# A minibinder against the Culicoides protein CSON001462

A phenylalanine set in a loop is the most distinctive residue of the site considered here on CSON001462, a protein from Culicoides biting midges. Around it lie helices and loops bearing a mixture of charged, polar and hydrophobic side chains. The binder is a helical miniprotein of 91 residues. Nothing here is measured in a laboratory: structures and outcomes alike are computed.

Target sequence: MKFLITLSIIVAGVLAGPPPPEMVKIITDCLASSALTATPDEVKDILHMKVPIDSQPKKCFIKCFGEKTFVLDNAGKPNSTFLKSAQLPHCFDKTKMTDAVITECGAKTGATPCDVGFEVGKCLWEKAGNPMESSEEE

Starting binder: SRFEEVARELRAAVERLLRAPERGEEIAEELAERLERELVPGGLSEAERLAYLNRVMGRLDPRPEEEEARVFEFLDRVFEELARRAARRAA

The two are predicted to dock like this:
Amino acid sequence: MKFLITLSIIVAGVLAGPPPPEMVKIITDCLASSALTATPDEVKDILHMKVPIDSQPKKCFIKCFGEKTFVLDNAGKPNSTFLKSAQLPHCFDKTKMTDAVITECGAKTGATPCDVGFEVGKCLWEKAGNPMESSEEE
Amino acid sequence: SRFEEVARELRAAVERLLRAPERGEEIAEELAERLERELVPGGLSEAERLAYLNRVMGRLDPRPEEEEARVFEFLDRVFEELARRAARRAA
Repeated sequence: MKFLITLSIIVAGVLAGPPPPEMVKIITDCLASSALTATPDEVKDILHMKVPIDSQPKKCFIKCFGEKTFVLDNAGKPNSTFLKSAQLPHCFDKTKMTDAVITECGAKTGATPCDVGFEVGKCLWEKAGNPMESSEEE
Repeated sequence: SRFEEVARELRAAVERLLRAPERGEEIAEELAERLERELVPGGLSEAERLAYLNRVMGRLDPRPEEEEARVFEFLDRVFEELARRAARRAA
């Protein structure tokens, strides 16, 4: 299962077992760096964008997580090499992750680096996300 | 642990790749065969692959963007070869 899907596994995918220790480390590091206080369930909701992303800590957490999972590059832009690779998690639809989507989402802006990373991540999720694969088995 | 053993093997192979980039496909195939035989005969889940990517790329010394992309594509090929081998084993 995928990184984003590992958090989805906690919520909806496999529904069993804790995430791998290295994924827990990514989450805890990003909670600390973003100064976000959140329970594991709240983290799941934030990463699936099931709750309003209405604070800088939430946006910074999303940016950090995207960077650590290679969805975003170090500039907070789409990591096209990863997004086009076979390693793209199935929570994204690889057939929708086109060059045009990557270019469009890379043009997102924001008032802070965290706003930029959030807007890019949101754009990628809206245009190439696969909600059915991320949380529900058909 | 198995995670640490596989991570060490991936890191060693990345070092070989960086010394001889033209041999990247050969190195990836050799590593995938050895990993399948010795450590991960059933392949790796997506969560495991992302965890290995995080470990290896997160500990990579700063390098030109071109070299970093080459490492990333190399790891991608290793994981693809592992998946291919796991699929053949299951058939």

Each mutant is built on the best design so far, called the template, and is compared with it. All mutations are in the binder. The starting design, which is the first template, cannot be placed on the target with confidence.

## Binder helices 3 and 4

The first mutant combines N54A in helix 3 with D76E and F79Y in helix 4. Predicted binding to the target is diminished. The mutations remove an amide, lengthen an acidic side chain and add a hydroxyl to an aromatic ring. Neither template nor mutant has a dependable placement, so contacts cannot explain the difference, and the mutant is set aside.

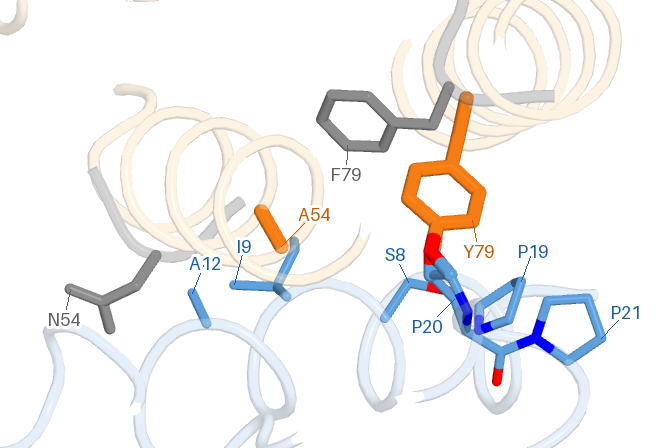
N54A and F79Y near target I9, A12 and P19 to P21, with the old binder laid onto the new pose, old side chains gray, new ones orange and target residues blue. Only one of the repeated predictions is pictured each time, with dashes for its possible hydrogen bonds; the text goes by what most predictions agree on, which may be fewer bonds.

Adding F72L to the binder should make binding weaker. This helix 4 position stays hydrophobic but trades a flat ring for a smaller, branched side chain. The binding mode is uncertain before and after, so no particular lost contact can be blamed. F72 is kept.

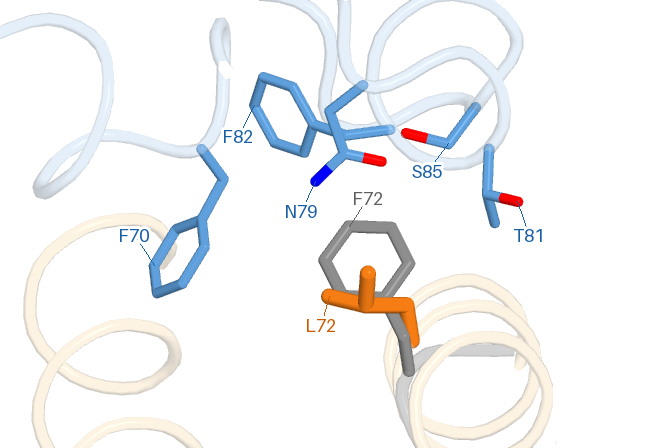
F72L with target F70, T81, F82 and S85.

N54R together with F72L is expected to lower affinity for the target. Arginine brings a long, positively charged side chain to helix 3, but the complex remains poorly defined. Because F72L is unfavorable alone, this mutant says little about the arginine itself.

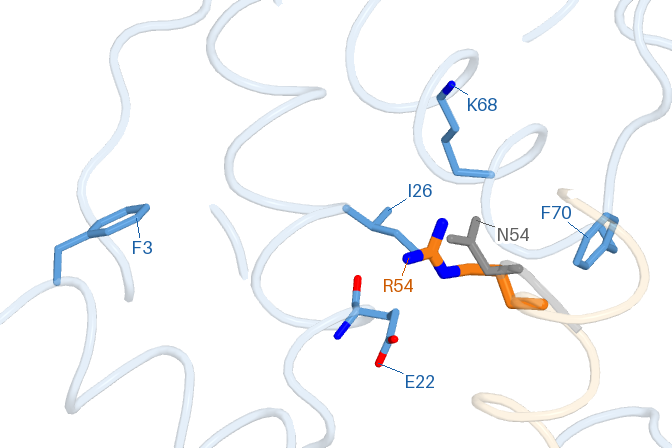
N54R with target E22, I26, K68 and F70.

With A47I and L53S, both in helix 3, predicted binding suffers. One position gains hydrophobic bulk while the other gives it up for a small hydroxyl group. There is no reliable interface in which to separate the two effects, and the starting design remains the template.

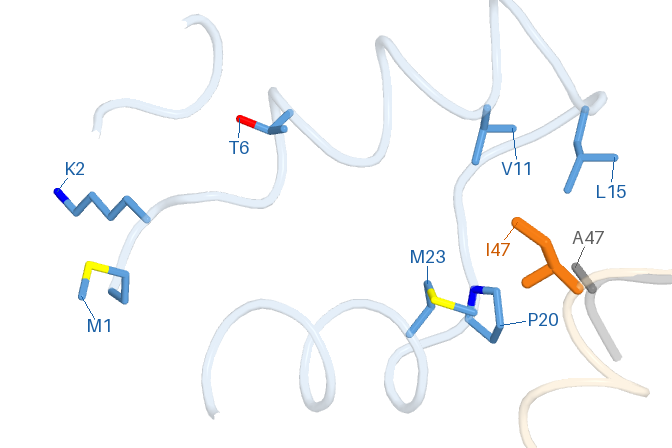
A47I with target V11, L15, P20 and M23.

When N54R, E68K and E73Q are introduced together, the binder is predicted to hold the target more tightly. A well-defined complex now appears. Binder R54 forms salt bridges with target E22 and D29 and lies against target I26 and F70, although it also comes near the like charge of target K68. Arginine plausibly suits this spot because its hydrocarbon stem can cover a hydrophobic surface while its tip reaches acidic groups.

Binder K68 and Q73, in helix 4, make no persistent contact with the target. They do make the binder less negative and could act indirectly, so the gain belongs to the three mutations as a set. All three are carried forward in the new template.

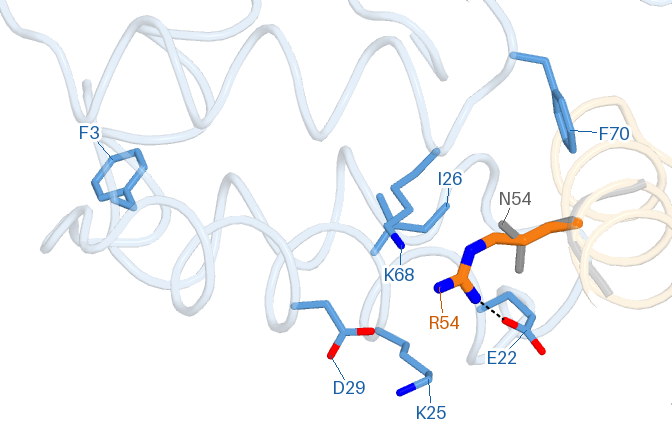
N54R with target E22, K25, I26, D29, K68 and F70.

## The surface around target F70 and F82

The sequence containing F72L, now on this template, is predicted to bind more loosely. Binder F72 rests against target T81, F82 and S85, and with leucine in its place the binder can no longer be positioned reliably. A broad aromatic ring probably covers this patch, which has a ring of its own, better than leucine does. The mutation is dropped.

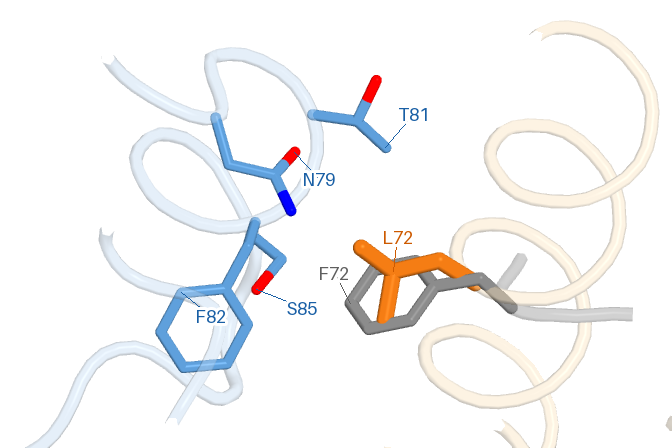
F72L with target N79, T81, F82 and S85.

Here L53K is examined. Modelled binding is greatly diminished by it. In the template, binder L53 in helix 3 lies against target F70 and Q87, whereas the mutant has no well-defined binding mode. The likely cause is that lysine puts a charge where leucine shields an aromatic ring from water, with no acidic partner among those neighbors. L53 stays.

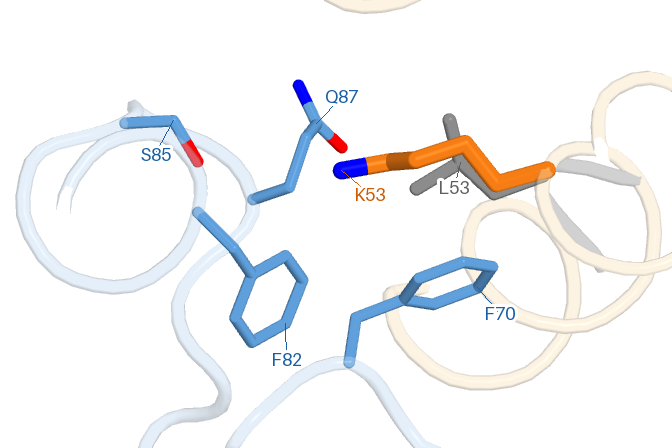
L53K with target F70, F82, S85 and Q87, the mutant laid onto the template's pose.

Adding E46P and R54H, both in helix 3, should make binding weaker. Binder E46 touches target P89 and H90 and hydrogen bonds to H90, including its backbone. Binder R54 supplies the salt bridges to target E22 and D29. Proline cannot reproduce those hydrogen bonds, and histidine is shorter than arginine and mostly uncharged. The mutant's placement is uncertain, and either mutation could be responsible. Neither is retained.

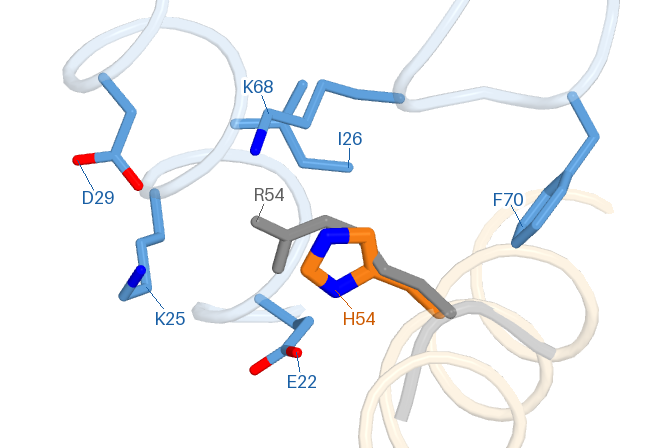
R54H with target E22, K25, I26, D29, K68 and F70.

## The target helix at P21 and the adjoining surface

The pair R11E and A47D is expected to raise affinity for the target greatly. Position 11, in binder helix 1, has no lasting target contact as either residue. At position 47, alanine touches only target P20, whereas aspartate lies against P20 and E22 and hydrogen bonds to the backbone of target E22 and M23.

These target residues sit at the start of a helix, where backbone NH groups lack their usual partners, and a short carboxylate is well suited to capping them. Elsewhere, binder L50 loses contact with target M23, and binder R54 gives up its salt bridge to target D29. The new hydrogen bonds are the likeliest source of the gain, though a contribution from R11E cannot be excluded. Both mutations enter the template.

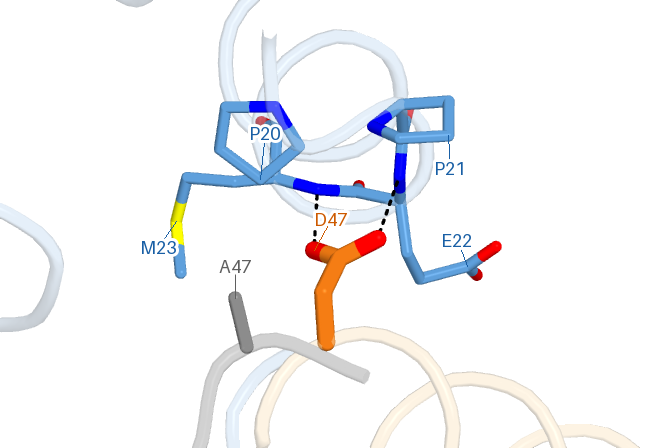
A47D with target P20, P21, E22 and M23.

With L50M, F72V and E80F, predicted binding suffers severely. In the template, binder L50 in helix 3 nestles against target E22, I26 and F70. In helix 4, F72 covers target T81, F82, S85 and Q87, and E80 touches target A86. The mutant cannot be placed with confidence. Valine is much smaller than the ring it replaces, which makes it a natural suspect, but the more flexible methionine and the added phenylalanine may also contribute.

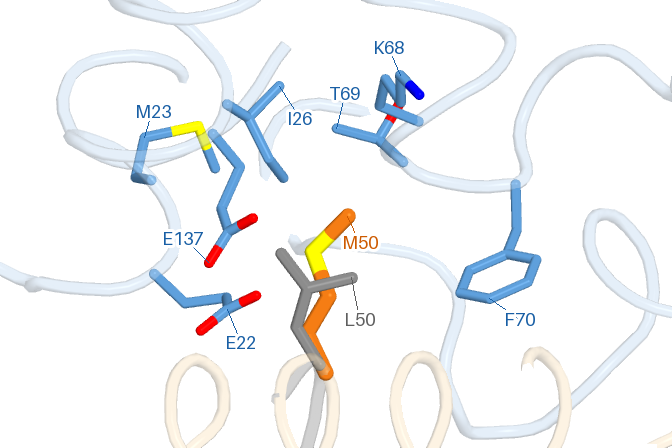
L50M with target E22, M23, I26, T69 and F70, the mutant laid onto the template's pose.

Once M57K, F72N and F79H are in place, the binder is predicted to hold the target far more loosely. Binder M57 in helix 3 normally contacts target F70, F72 covers the patch around target F82, and binder F79 lies against target Q87. All three hydrophobic side chains become polar or charged, and the defined complex is lost. This suggests that the binder needs a nonpolar face here, without showing which position matters most.

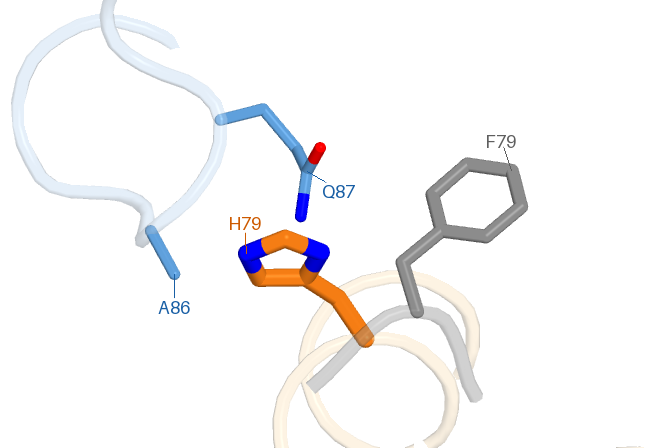
F79H with target A86 and Q87, the mutant laid onto the template's pose.

The sequence containing F72L alone, on the template that carries D47, is predicted to bind far more loosely. The ring's contacts with target T81, F82, S85 and Q87 give way to an uncertain binding mode. Leucine has now been unfavorable on three templates, which suggests that hydrophobicity is not enough at this position and that the size or flatness of phenylalanine matters.

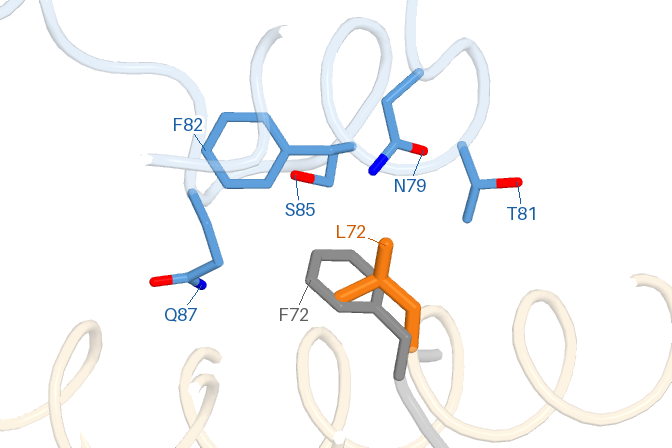
F72L with target N79, T81, F82, S85 and Q87.

Here R54Y is examined. Predicted binding is sharply diminished by it. Tyrosine still lies against target E22, I26 and F70, adds contacts with M23 and T69, and removes the like-charge approach to target K68. However, it cannot keep the salt bridge to target E22, and the binder shifts.

Binder R55 takes up a salt bridge with target E22, and binder L50 moves from target F70 to P89. Binder L53 loses target Q87, and binder D76 no longer rests on target S85. The ring's extra packing apparently does not compensate for the loss of a flexible, charged side chain that holds the original arrangement. R54 is kept.

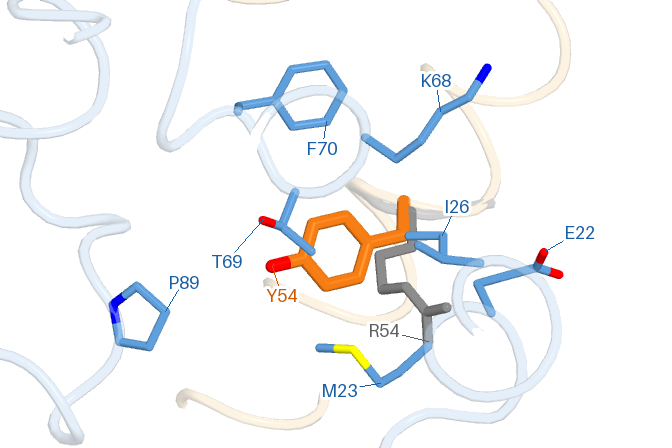
R54Y with target E22, M23, I26, T69 and F70, the old binder laid onto the new pose.

Adding L53I, R54H and F72Y should make binding much weaker. The mutations look conservative, but each alters an interface residue, and the mutant has no reliable placement. Isoleucine moves the branch point of a side chain that meets target F70 and Q87, histidine is poorly suited to replace the salt bridge with target E22, and tyrosine adds a hydroxyl to the ring beside target F82. Their separate effects are unresolved, and the template is unchanged.

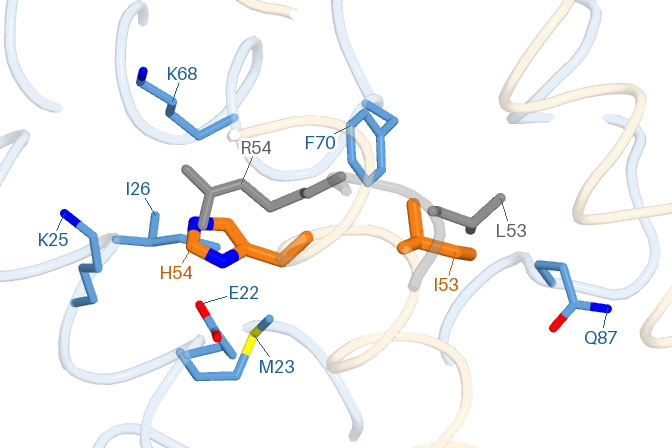
R54H and L53I with target E22, I26, K68, F70 and Q87.

## The start of binder helix 3 and the face of helix 4

E46P on its own is expected to raise affinity for the target. Binder E46 touches target H90 and hydrogen bonds to its backbone, but it also sits near the like charge of target E137. Proline makes no persistent target contact, and binder L53 loses its contact with target Q87.

The gain is therefore not explained by added contacts. It may come from relieving charge repulsion, or from stiffening the first turn of helix 3, where proline is usually well tolerated. The result also points to R54H as the likelier liability in the earlier pairing with E46P, although the templates differ. P46 joins the template.

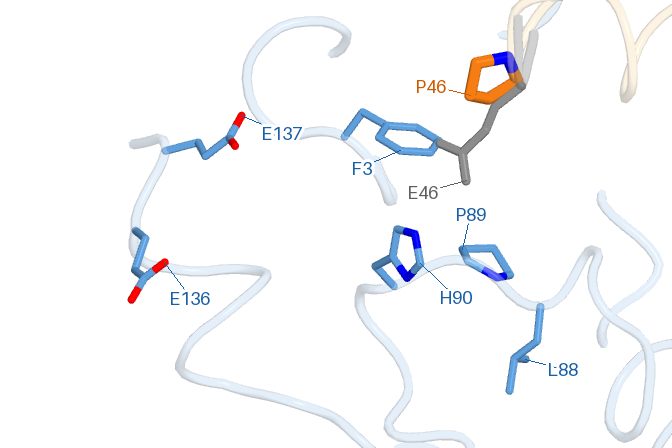
E46P with target P89, H90, E136 and E137.

With D47L, predicted binding suffers badly. Aspartate lies against target P20, P21 and E22 and hydrogen bonds to the backbone of E22 and M23. Leucine touches target L15, P20 and M23 but cannot accept hydrogen bonds. Binder L53 regains target Q87, while binder L50 loses target E22 and I26. This single mutation supports the view that capping the target helix is worth more than hydrophobic contact here, and D47 stays.

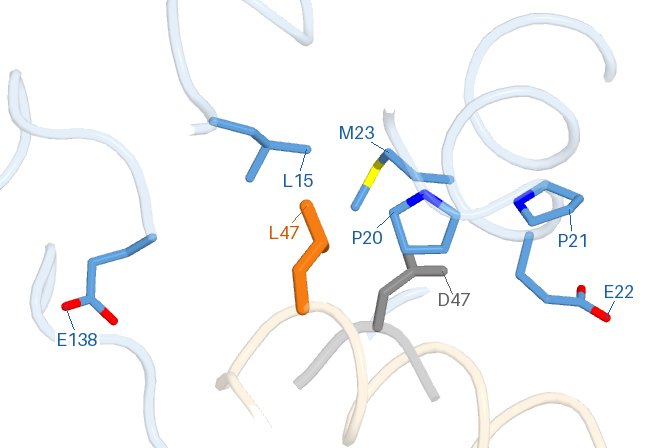
D47L with target L15 and P20 to M23.

Once D47E and F72I are introduced, the binder is predicted to hold the target far more loosely. Glutamate keeps the charge but loses the backbone hydrogen bonds and only grazes target A16. Isoleucine still meets target T81 and F82, as the phenylalanine does in this template.

The binder shifts, bringing its L50 onto target F82 and P89 and its L53 onto target F82. Binder L50 leaves target E22 and I26, and binder R49 loses its hydrogen bond to target Q87. Glutamate may simply be too long to cap the helix, but F72I could share the blame. Neither is kept.

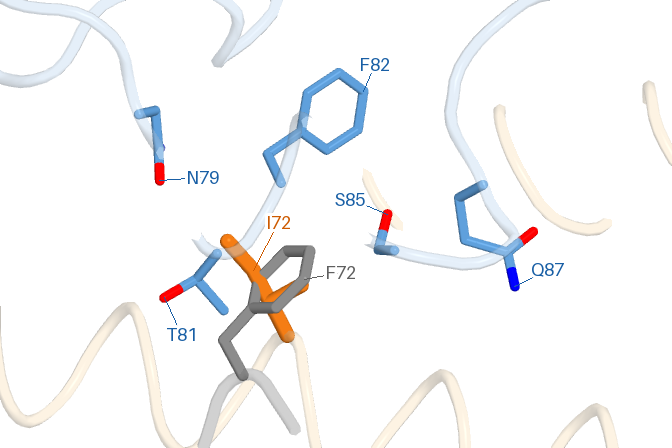
F72I with target T81, F82, S85 and Q87.

The sequence containing A51S, K68G and D76E is predicted to bind far more loosely. In the template, binder A51 touches target E22, and binder K68 only brushes target N74. Binder D76 rests on target S85 and hydrogen bonds to Q87 and the backbone of A86. The mutant's placement is uncertain. A longer acid may misalign those hydrogen bonds, glycine may loosen helix 4, and serine adds polarity at a close contact, but no one cause is isolated.

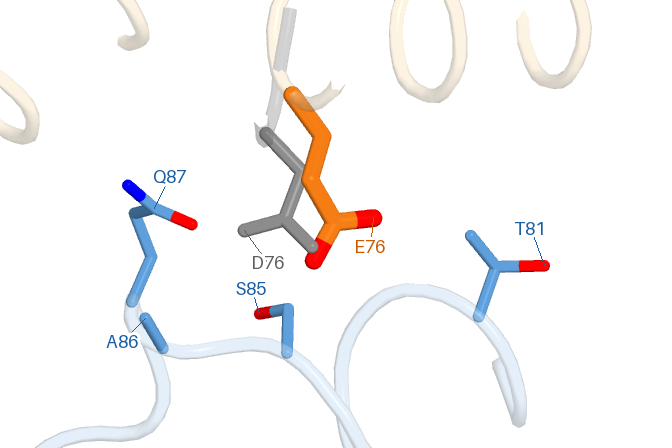
D76E with target T81, S85, A86 and Q87.

## What the target asks of a binder

The best design is the template obtained with E46P. It carries R11E, E46P, A47D, N54R, E68K and E73Q, has a confidently modelled interface, and is predicted to bind far better than the starting design.

Its sequence is: SRFEEVARELEAAVERLLRAPERGEEIAEELAERLERELVPGGLSPDERLAYLRRVMGRLDPRPEEEKARVFQFLDRVFEELARRAARRAA

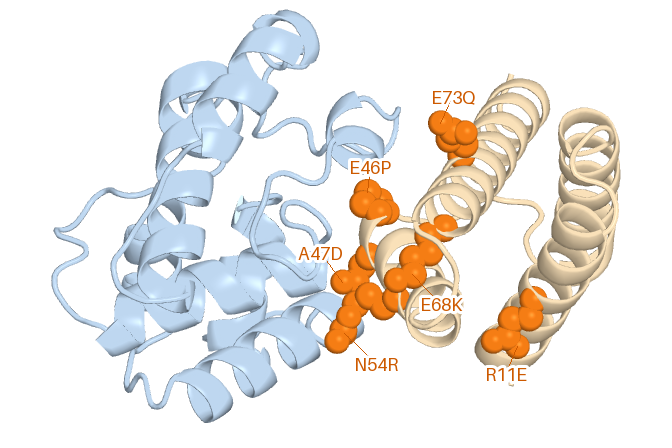
The whole final complex, with the target pale blue, the binder pale orange and the side chains that differ from the start shown as orange spheres.

The predictions favor a hydrophobic center flanked by well-placed polar groups. Binder L50, L53 and M57 gather around target F70. Beside them, position 47 favors aspartate, which caps the target backbone at E22 and M23, and position 54 favors arginine, which pairs with target E22 while covering I26 and F70. Position 72 favors phenylalanine against target T81 and F82, and at position 46 proline is preferred to glutamate.

Binder R49, D76, F79 and E80 engage the target loop from S85 to Q87, and binder A51 touches target E22. These positions, like 50 and 57, are never mutated alone, so their preferences are less certain.

The clearest things to avoid, according to the predictions, are leucine at 47 or 72, lysine at 53 and tyrosine at 54. Combinations that lengthen the acid at 47 or 76, or put histidine at 54, also fare poorly, so even substitutions that look conservative call for caution at this site.